# Minibinder variants against TRM112-like protein

The target is the multifunctional methyltransferase subunit TRM112-like protein.

Target sequence: MKLLTHNMLTSHVQGVTKGYPLIIKATEVKVNELEFNAQFVSRMIPKLEWKALIQAAEWLGQSQDLPSTPKPNYESVEDFLRKVHRILLEVEVVEGCLQCPESGREFPISNGVPNLLLIEDE

Starting binder sequence: NPYLELMVEIFVSKGGMSESDFRRWMEENSGSPDFADKFERAARSYFDEKGVELFAALRDAFIAQQ

Folding the sequences together gives this model.
């Protein structure tokens, strides 16, 4: 699971209203190099839940001295965009689970793919 | 194409479509002149407005790398 994916995932457990961000319980983490795309990263930043991304990076021990909010003119700061690129796209949770912060419900991550499919009886 | 792999991961994690079905859909539609509109409509079935905008960025990066 890339942290871009994590940023987009919410718990849909019945009765849950604050199922975001999902808690990351990683058992295997990799960093996979990906070709840097400054235009893509700069376009993504204003659309992200930024605080959730920072929290996710901290859970994985992958903090890169990112600020609590994106700075003005960040799109001209290549060093900042490269840090976001690494955190958002290159860090991968290969094995573990995601946990709903309200209900405690866990969703598996297997071979880099989280599964949030709810079974009818759950 | 790394942007395709990201889209696969997100759709499969939501449980809405199998990996093979999503890859087949992308293969059949990504060369079509109406692909951007079809893709946006599909994304609106799974995501709010913010998620649809994120997927539009992934789509455009995917096309540029093709």
């Amino acid at each position: 699971m890339k942290l871009l994916t994590h940023n987009m995932l919410t718990s849909h457990v019945q009765g849950v209203t604050k199922g975001y961000p999902l808690i990351i319980k990683a058992t295997e983490v990799k960093v996979n190099e990906l070709e840097f795309n400054a235009q893509f990263v700069s376009r993504m930043i204003p659309k992200l839940e930024w605080k959730a991304l920072i929290q996710a990076a901290e859970w994985l021990g992958q903090s890169q001295d990112l600020p609590s909010t994106p700075k003005p003119n960040y799109e001209s700061v290549e060093d900042f965009l490269r840090k976001v690129h690494r955190i958002l796209l290159e860090v991968e949770v290969v094995e573990g689970c995601l946990q709903c912060p309200e209900s405690g419900r866990e969703f598996p991550i297997s071979n880099g793919v989280p599964n949030l499919l709810l079974i009818e009886d759950e | 194409n790394p942007y395709l792999e990201l889209m696969v991961e997100i759709f499969v994690s939501k449980g809405g479509m199998s990996e093979s079905d999503f890859r087949r859909w992308m293969e059949e539609n990504s060369g079509s002149p109406d692909f951007a509109d079809k893709f946006e409509r599909a994304a609106r079935s799974y995501f709010d407005e913010k998620g649809v905008e994120l997927f539009a960025a992934l789509r455009d990066a995917f096309i540029a790398q093709q």

Every statement about binding here rests on computed assessments of predicted structures, with nothing measured.

## Helix 4 and the edges of the site

The first variant carries Leu54Met in binder helix 4, where the leucine rests against target Met8, Met44 and Lys47. It ranks higher than the start and becomes the running best. Methionine meets the same residues, so the contacts alone do not explain the gain, though its flexible chain may fit between them more comfortably.

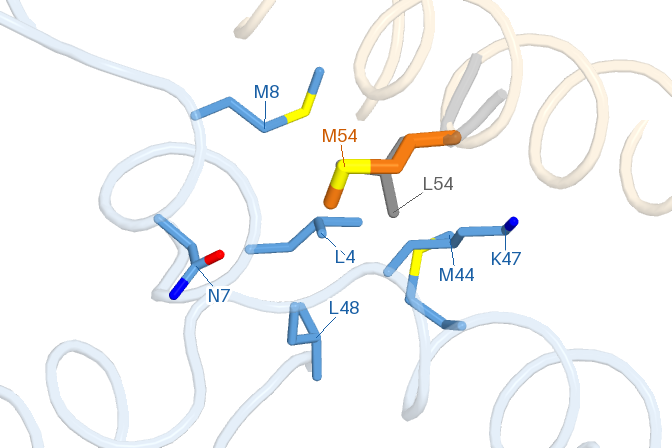
Leu54Met beside target Met8, Met44 and Lys47, with the old side chain gray, the new one orange and target residues blue. The close-ups each come from a single predicted structure, whose polar contacts are dashed; the text goes by what most predictions agree on, which may be fewer bonds.

Tyr3Val, Lys14Tyr and Gln65Arg come together. Binder Tyr3 hydrogen-bonds to target Asn37 and lies against Phe40, while Lys14 grazes target Leu9 and His12, and Gln65 just reaches target Glu35. The predicted effect is strongly negative, and the running best stays. The variant cannot be placed reliably on the target. Losing the tyrosine's ring and hydroxyl at position 3 is a plausible cause, but no substitution is tested separately.

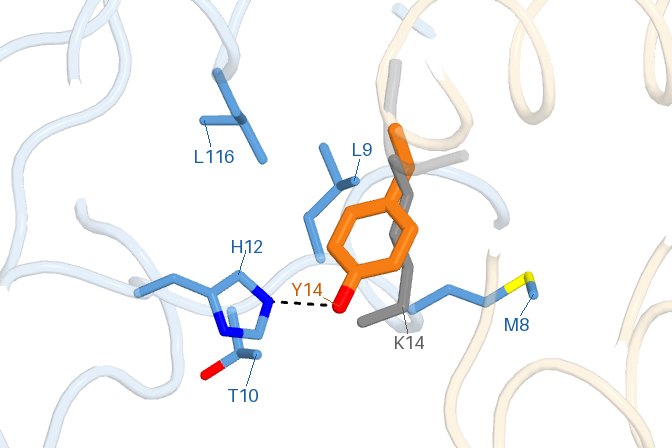
Lys14Tyr near target Met8, Leu9 and His12.

Leu58Ala shortens a helix 4 side chain that touches target Leu4 and Phe40. This variant is a poorer predicted binder and is set aside. Alanine hardly reaches Phe40, binder Leu6 leaves target Lys2, and binder Ser13 loses its hydrogen bond to the backbone of target Pro114. With these neighbors, the lost packing seems to outweigh a new salt bridge from binder Glu9 to target Lys2.

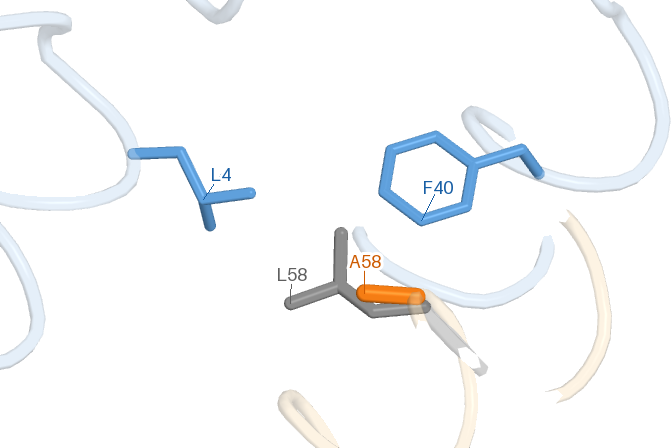
Leu58Ala with target Leu4 and Phe40.

## Helix 1 and the target's N terminus

Glu9Phe, Ser13Asp and Lys50Ser all replace polar residues. Glu9 touches target Met1 and Thr5 and hydrogen-bonds to Thr5 and the Lys2 backbone. Ser13 sits against target Leu9 and Pro114, bonding to the latter's backbone, and Lys50 lies along target Lys47 and pairs with Glu49. Predicted affinity is far lower, so none is kept. Phe9 finds target Thr5, Leu9, Val113 and Pro114, but Asp13 and Ser50 make only glancing contacts. The ring's packing probably cannot repay the lost hydrogen bonds and salt bridge.

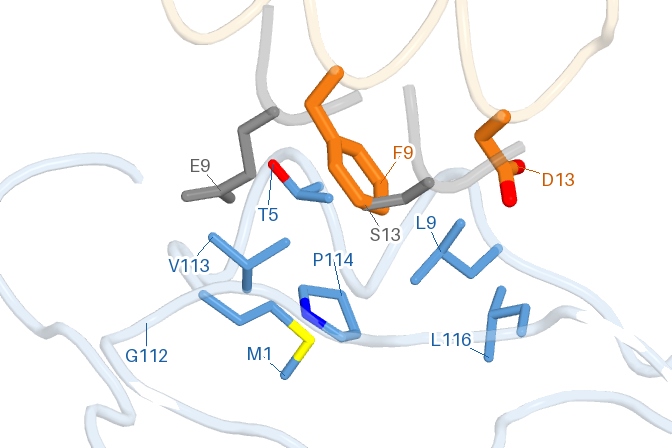
Glu9Phe and Ser13Asp among target Thr5, Leu9, Val113, Pro114 and Leu116.

Another variant combines Glu9Arg, Ile10Val and Ala57Gln. Next to Glu9 and its bonds to the target's N terminus, Ile10 contacts target Thr5 and Met8, while Ala57 in helix 4 faces target Phe40 and Arg43. The combination ranks lower and is dropped. Arg9 trades the glutamate's contacts for a salt bridge to target Glu92, Val10 keeps its partners, and Gln57 adds target Met44. Binder Asp60 also loses its salt bridge to target Arg43, so the cost may lie in disrupted polar contacts on either helix.

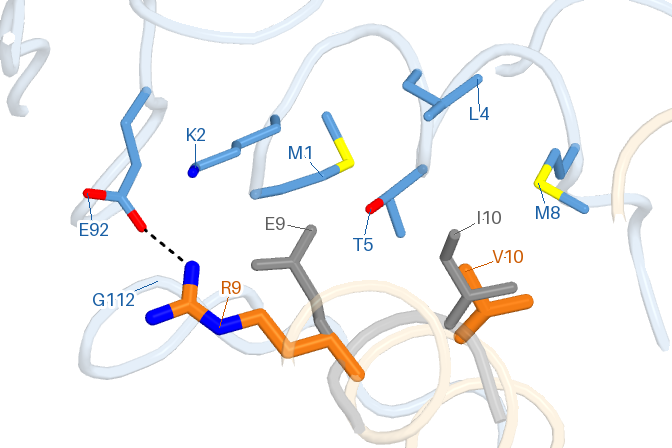
Glu9Arg and Ile10Val with target Met1, Lys2, Thr5, Met8 and Glu92.

Glu9Asp keeps the charge but shortens the side chain that reaches target Met1, Lys2 and Thr5. The predicted effect is negative, and glutamate stays. Aspartate only brushes Thr5, and binder Ser13 loses its hydrogen bond to target Pro114. Charge alone appears insufficient: the carboxylate probably needs glutamate's extra methylene to reach its hydrogen-bond donors.

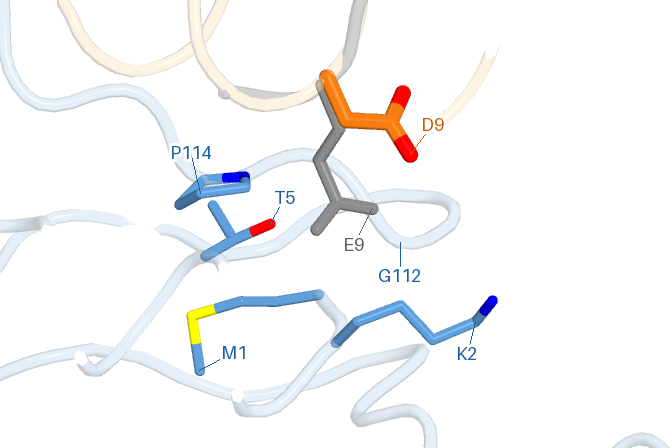
Glu9Asp beside target Met1, Lys2 and Thr5.

## Around target Met8 and Pro114

Ser13Ile, Phe55Met and Ala57Val span both contacting helices. Ser13 meets target Leu9 and Pro114, Phe55 leans on target Met8, and Ala57 touches target Phe40 and Arg43. The result is a better predicted binder, and all three substitutions join the running best. Ile13 keeps serine's packing partners without the hydrogen bond, Met55 still meets Met8, and Val57 extends to target Met44 and Lys47. Binder Glu9 also gains a salt bridge to target Lys2. Fuller nonpolar packing is a likely reason, although no single substitution can take the credit.

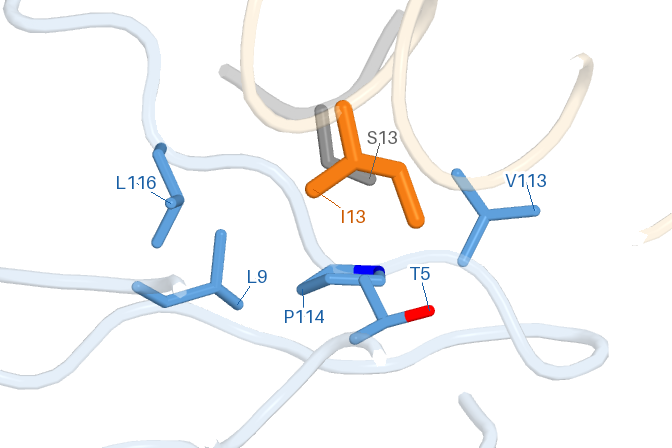
Ser13Ile near target Leu9, Pro114 and Leu116.

Phe47Leu alters a binder loop residue that rests on target Met8. Predicted affinity is essentially unchanged, and phenylalanine is retained. Leucine also reaches Met8, suggesting that this contact needs no aromatic ring. Elsewhere, binder Ile13 gains target Leu116, while Glu9 loses its salt bridge and Ile10 its contact with target Leu4.

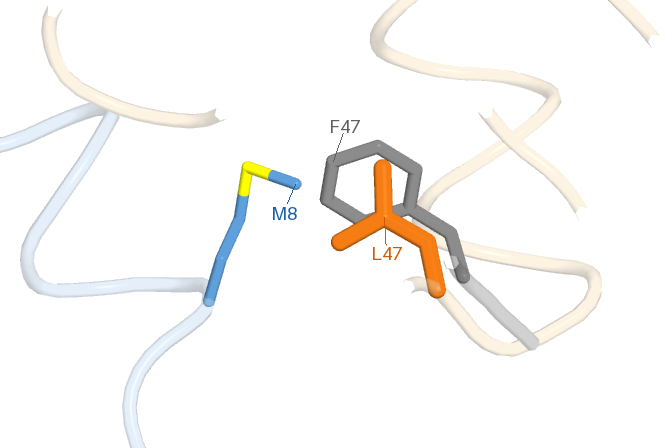
Phe47Leu against target Met8.

Ile10Ser puts a small polar residue where isoleucine covers target Leu4, Thr5 and Met8. It ranks about level with the running best and is not adopted. Serine makes only faint contact with Thr5 and Met8, so the isoleucine's packing apparently contributes less than its location would suggest.

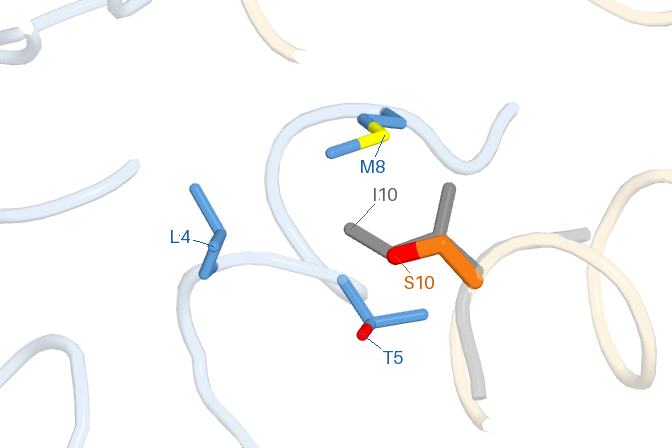
Ile10Ser with target Leu4, Thr5 and Met8.

Ile13Phe enlarges the side chain lying on target Leu9 and Pro114. The predicted effect is neutral, and isoleucine remains. The ring keeps Pro114 and exchanges Leu9 for target Val113. Binder Glu9 loses both its salt bridge to target Lys2 and its unfavorable closeness to target Glu92, changes that may offset each other.

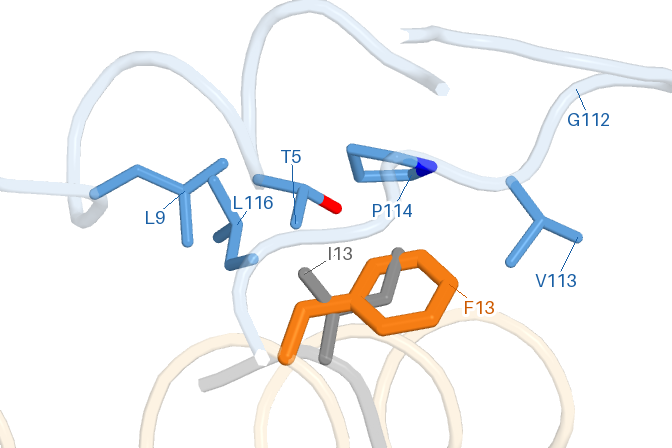
Ile13Phe among target Leu9, Val113 and Pro114.

Leu6Tyr, Met54Glu and Met55Leu are made together. Leu6 touches target Lys2 and Leu89, Met54 lies among target Met8, Met44 and Lys47, and Met55 also contacts Met8. The variant is neither a better nor a poorer predicted binder, so the running best stands. Tyr6 adds target Leu34, Glu54 keeps methionine's neighbors, and Leu55 nearly loses Met8. Binder Lys50, Glu53 and Asp60 give up some packing. A gain on helix 1 may balance losses on helix 4, or each change may matter little.

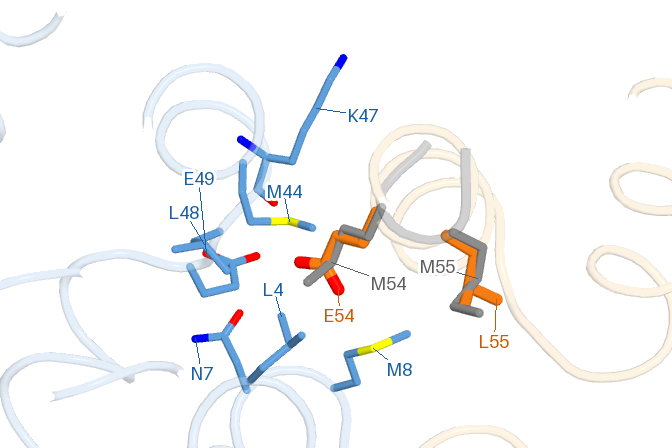
Met54Glu and Met55Leu near target Met8, Met44 and Lys47.

## Helix 4 along target Phe40 to Glu49

Leu58Ala returns, now in a binder carrying Ile13, Met55 and Val57, with the leucine still against target Leu4 and Phe40. Predicted affinity is higher, and this becomes the running best. Alanine again scarcely meets Phe40, but binder Leu6 now moves from target Lys2 onto Leu4 and Phe40. Binder Lys14 gains contact with target Met8 as binder Phe47 loses it. Leu6 seems to take over the vacated surface, which could explain why the same substitution has opposite effects in two backgrounds.

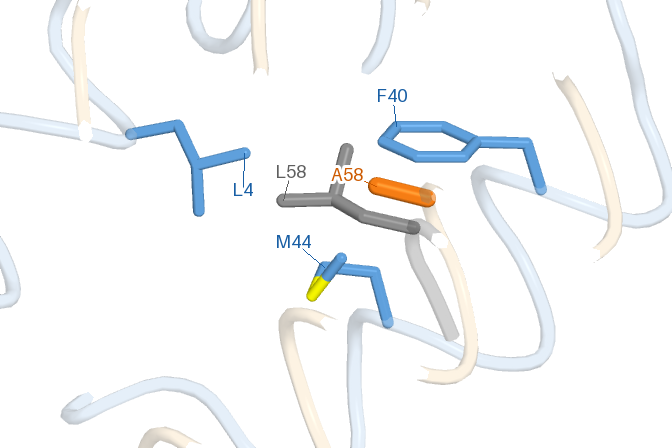
Leu58Ala with target Leu4, Phe40 and Met44.

Lys50Gly, Ala58Val and Asp60Gln all fall in helix 4. Lys50 lies along target Lys47, hydrogen-bonds to its backbone and pairs with target Glu49. Ala58 skims target Phe40, and Asp60 forms a salt bridge with target Arg43. This variant ranks far lower and is discarded. Its modelled position is too uncertain to assign contacts. Removing the charge pairs, loosening the helix with glycine and crowding binder Leu6 with valine are all possible causes.

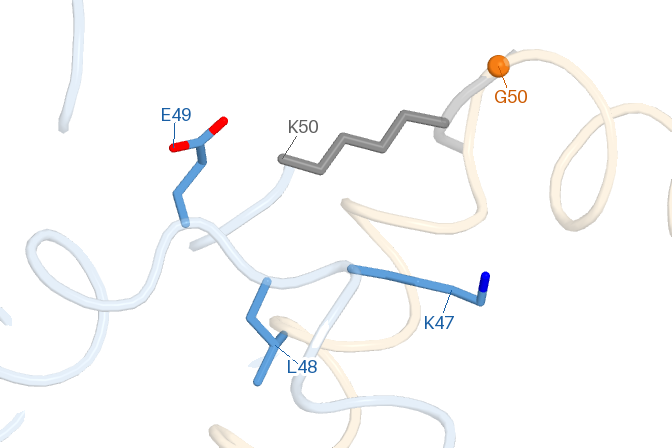
Lys50Gly, with the variant laid onto the earlier design's pose, near target Lys47, Leu48 and Glu49.

Glu53Gly removes a side chain that lies against target Lys47 and forms a salt bridge with it. The outcome is a poorer predicted binder, so Glu53 stays. Glycine has almost no contact with Lys47, and binder Lys50 loses its hydrogen bond to that residue's backbone. New packing elsewhere, including binder Met54 on target Leu48, apparently fails to compensate, and glycine may also weaken the helix.

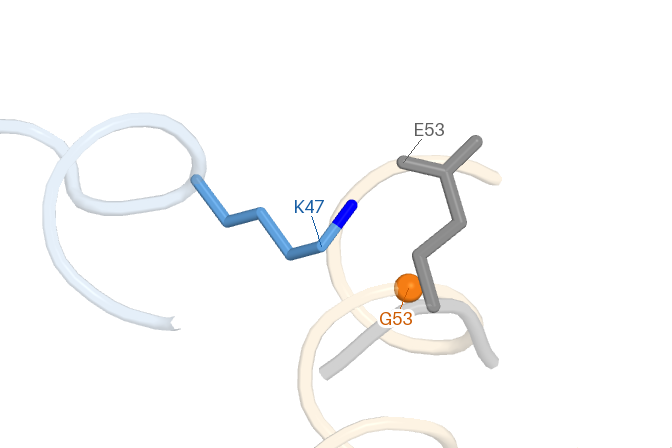
Glu53Gly beside target Lys47.

## Helix 1 and its surroundings

Glu9Trp and Ile10Ala are combined with Lys50Gln. Glu9 holds its hydrogen bonds to target Lys2 and Thr5 and its salt bridge to Lys2, Ile10 covers target Leu4, Thr5 and Met8, and Lys50 engages target Lys47 and Glu49. Predicted affinity is lower, and the set is not kept. Trp9 rests on target Val113, Ala10 just grazes target Met8, and Gln50 hydrogen-bonds to target Asn7. Since serine is tolerated at position 10 in an earlier background, the polar losses at 9 and 50 are the likelier causes.

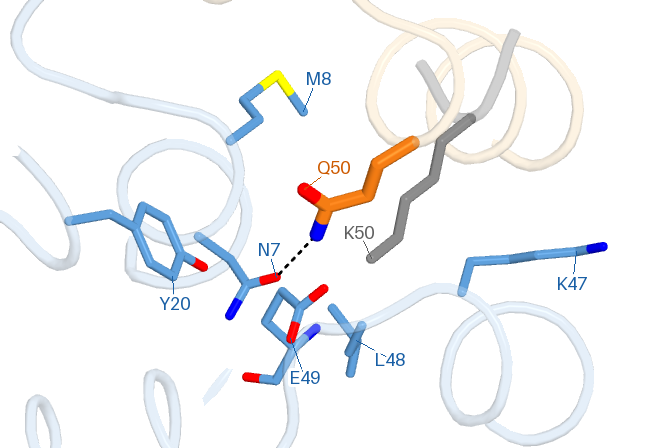
Lys50Gln with target Asn7, Lys47 and Glu49.

Leu6Glu introduces a charge where leucine sits among target Leu4, Phe40 and Leu89. The predicted effect is large and negative, and leucine stays. Glutamate touches target Lys2 and Leu4 and hydrogen-bonds to Thr5, but leaves Phe40 and Leu89. Binder Glu9 also loses its salt bridge to Lys2. The new bonds probably cannot pay for stripping water from a carboxylate in this nonpolar patch.

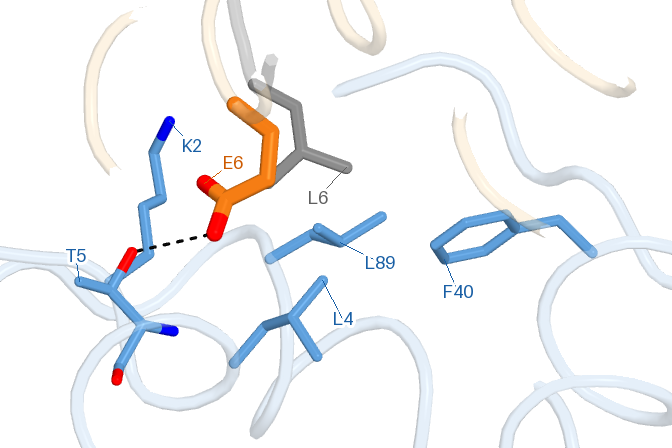
Leu6Glu among target Lys2, Leu4, Thr5, Phe40 and Leu89.

Ser20Glu changes a helix 2 residue that has no consistent contact with the target. The variant ranks about the same and is not carried forward. Glutamate finds no lasting partner either, as expected for a position away from the interface.

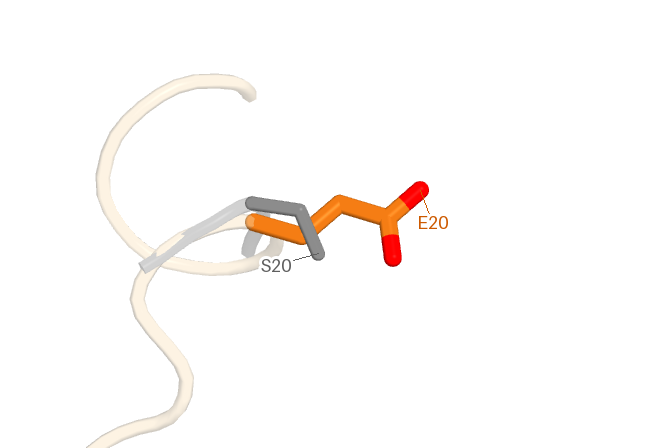
Ser20Glu, with no target residue close enough to be drawn.

## The whole interface

The best design overall carries Ser13Ile, Leu54Met, Phe55Met, Ala57Val and Leu58Ala. It ranks far higher than the start, and its interface is predicted with confidence.

Final binder sequence: NPYLELMVEIFVIKGGMSESDFRRWMEENSGSPDFADKFERAARSYFDEKGVEMMAVARDAFIAQQ

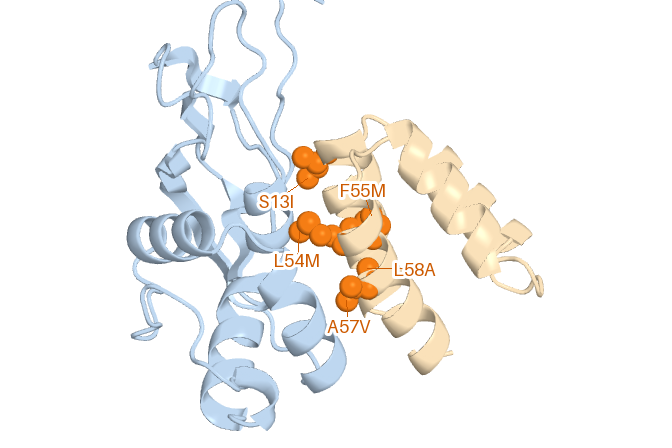
The final complex, with the target pale blue, the binder pale orange and side chains that differ from the start as orange spheres.

The predictions favor a nonpolar center bordered by well-placed polar groups. Binder position 6 suits a hydrophobic side chain on target Leu4, Phe40 and Leu89, with Tyr3 nearby on target Asn37 and Phe40. Methionine is preferred to leucine at 54, and Ile13, Met55 and Val57 are favored as a set. Alanine at 58 helps with that set present, where Leu6 covers the freed surface, and hurts without it.

Around this center, the models favor glutamate at 9 for target Lys2 and Thr5, and glutamate at 53 for target Lys47. Binder Lys50 and Asp60, paired with target Glu49 and Arg43, also look worth keeping, although the evidence for them and for Tyr3 comes only from combined substitutions. Serine at 10, phenylalanine at 13, glutamate at 20 and leucine at 47 make little predicted difference. The changes to avoid are a negative charge at 6, shortening or replacing Glu9, and glycine in place of the salt-bridging residues of helix 4.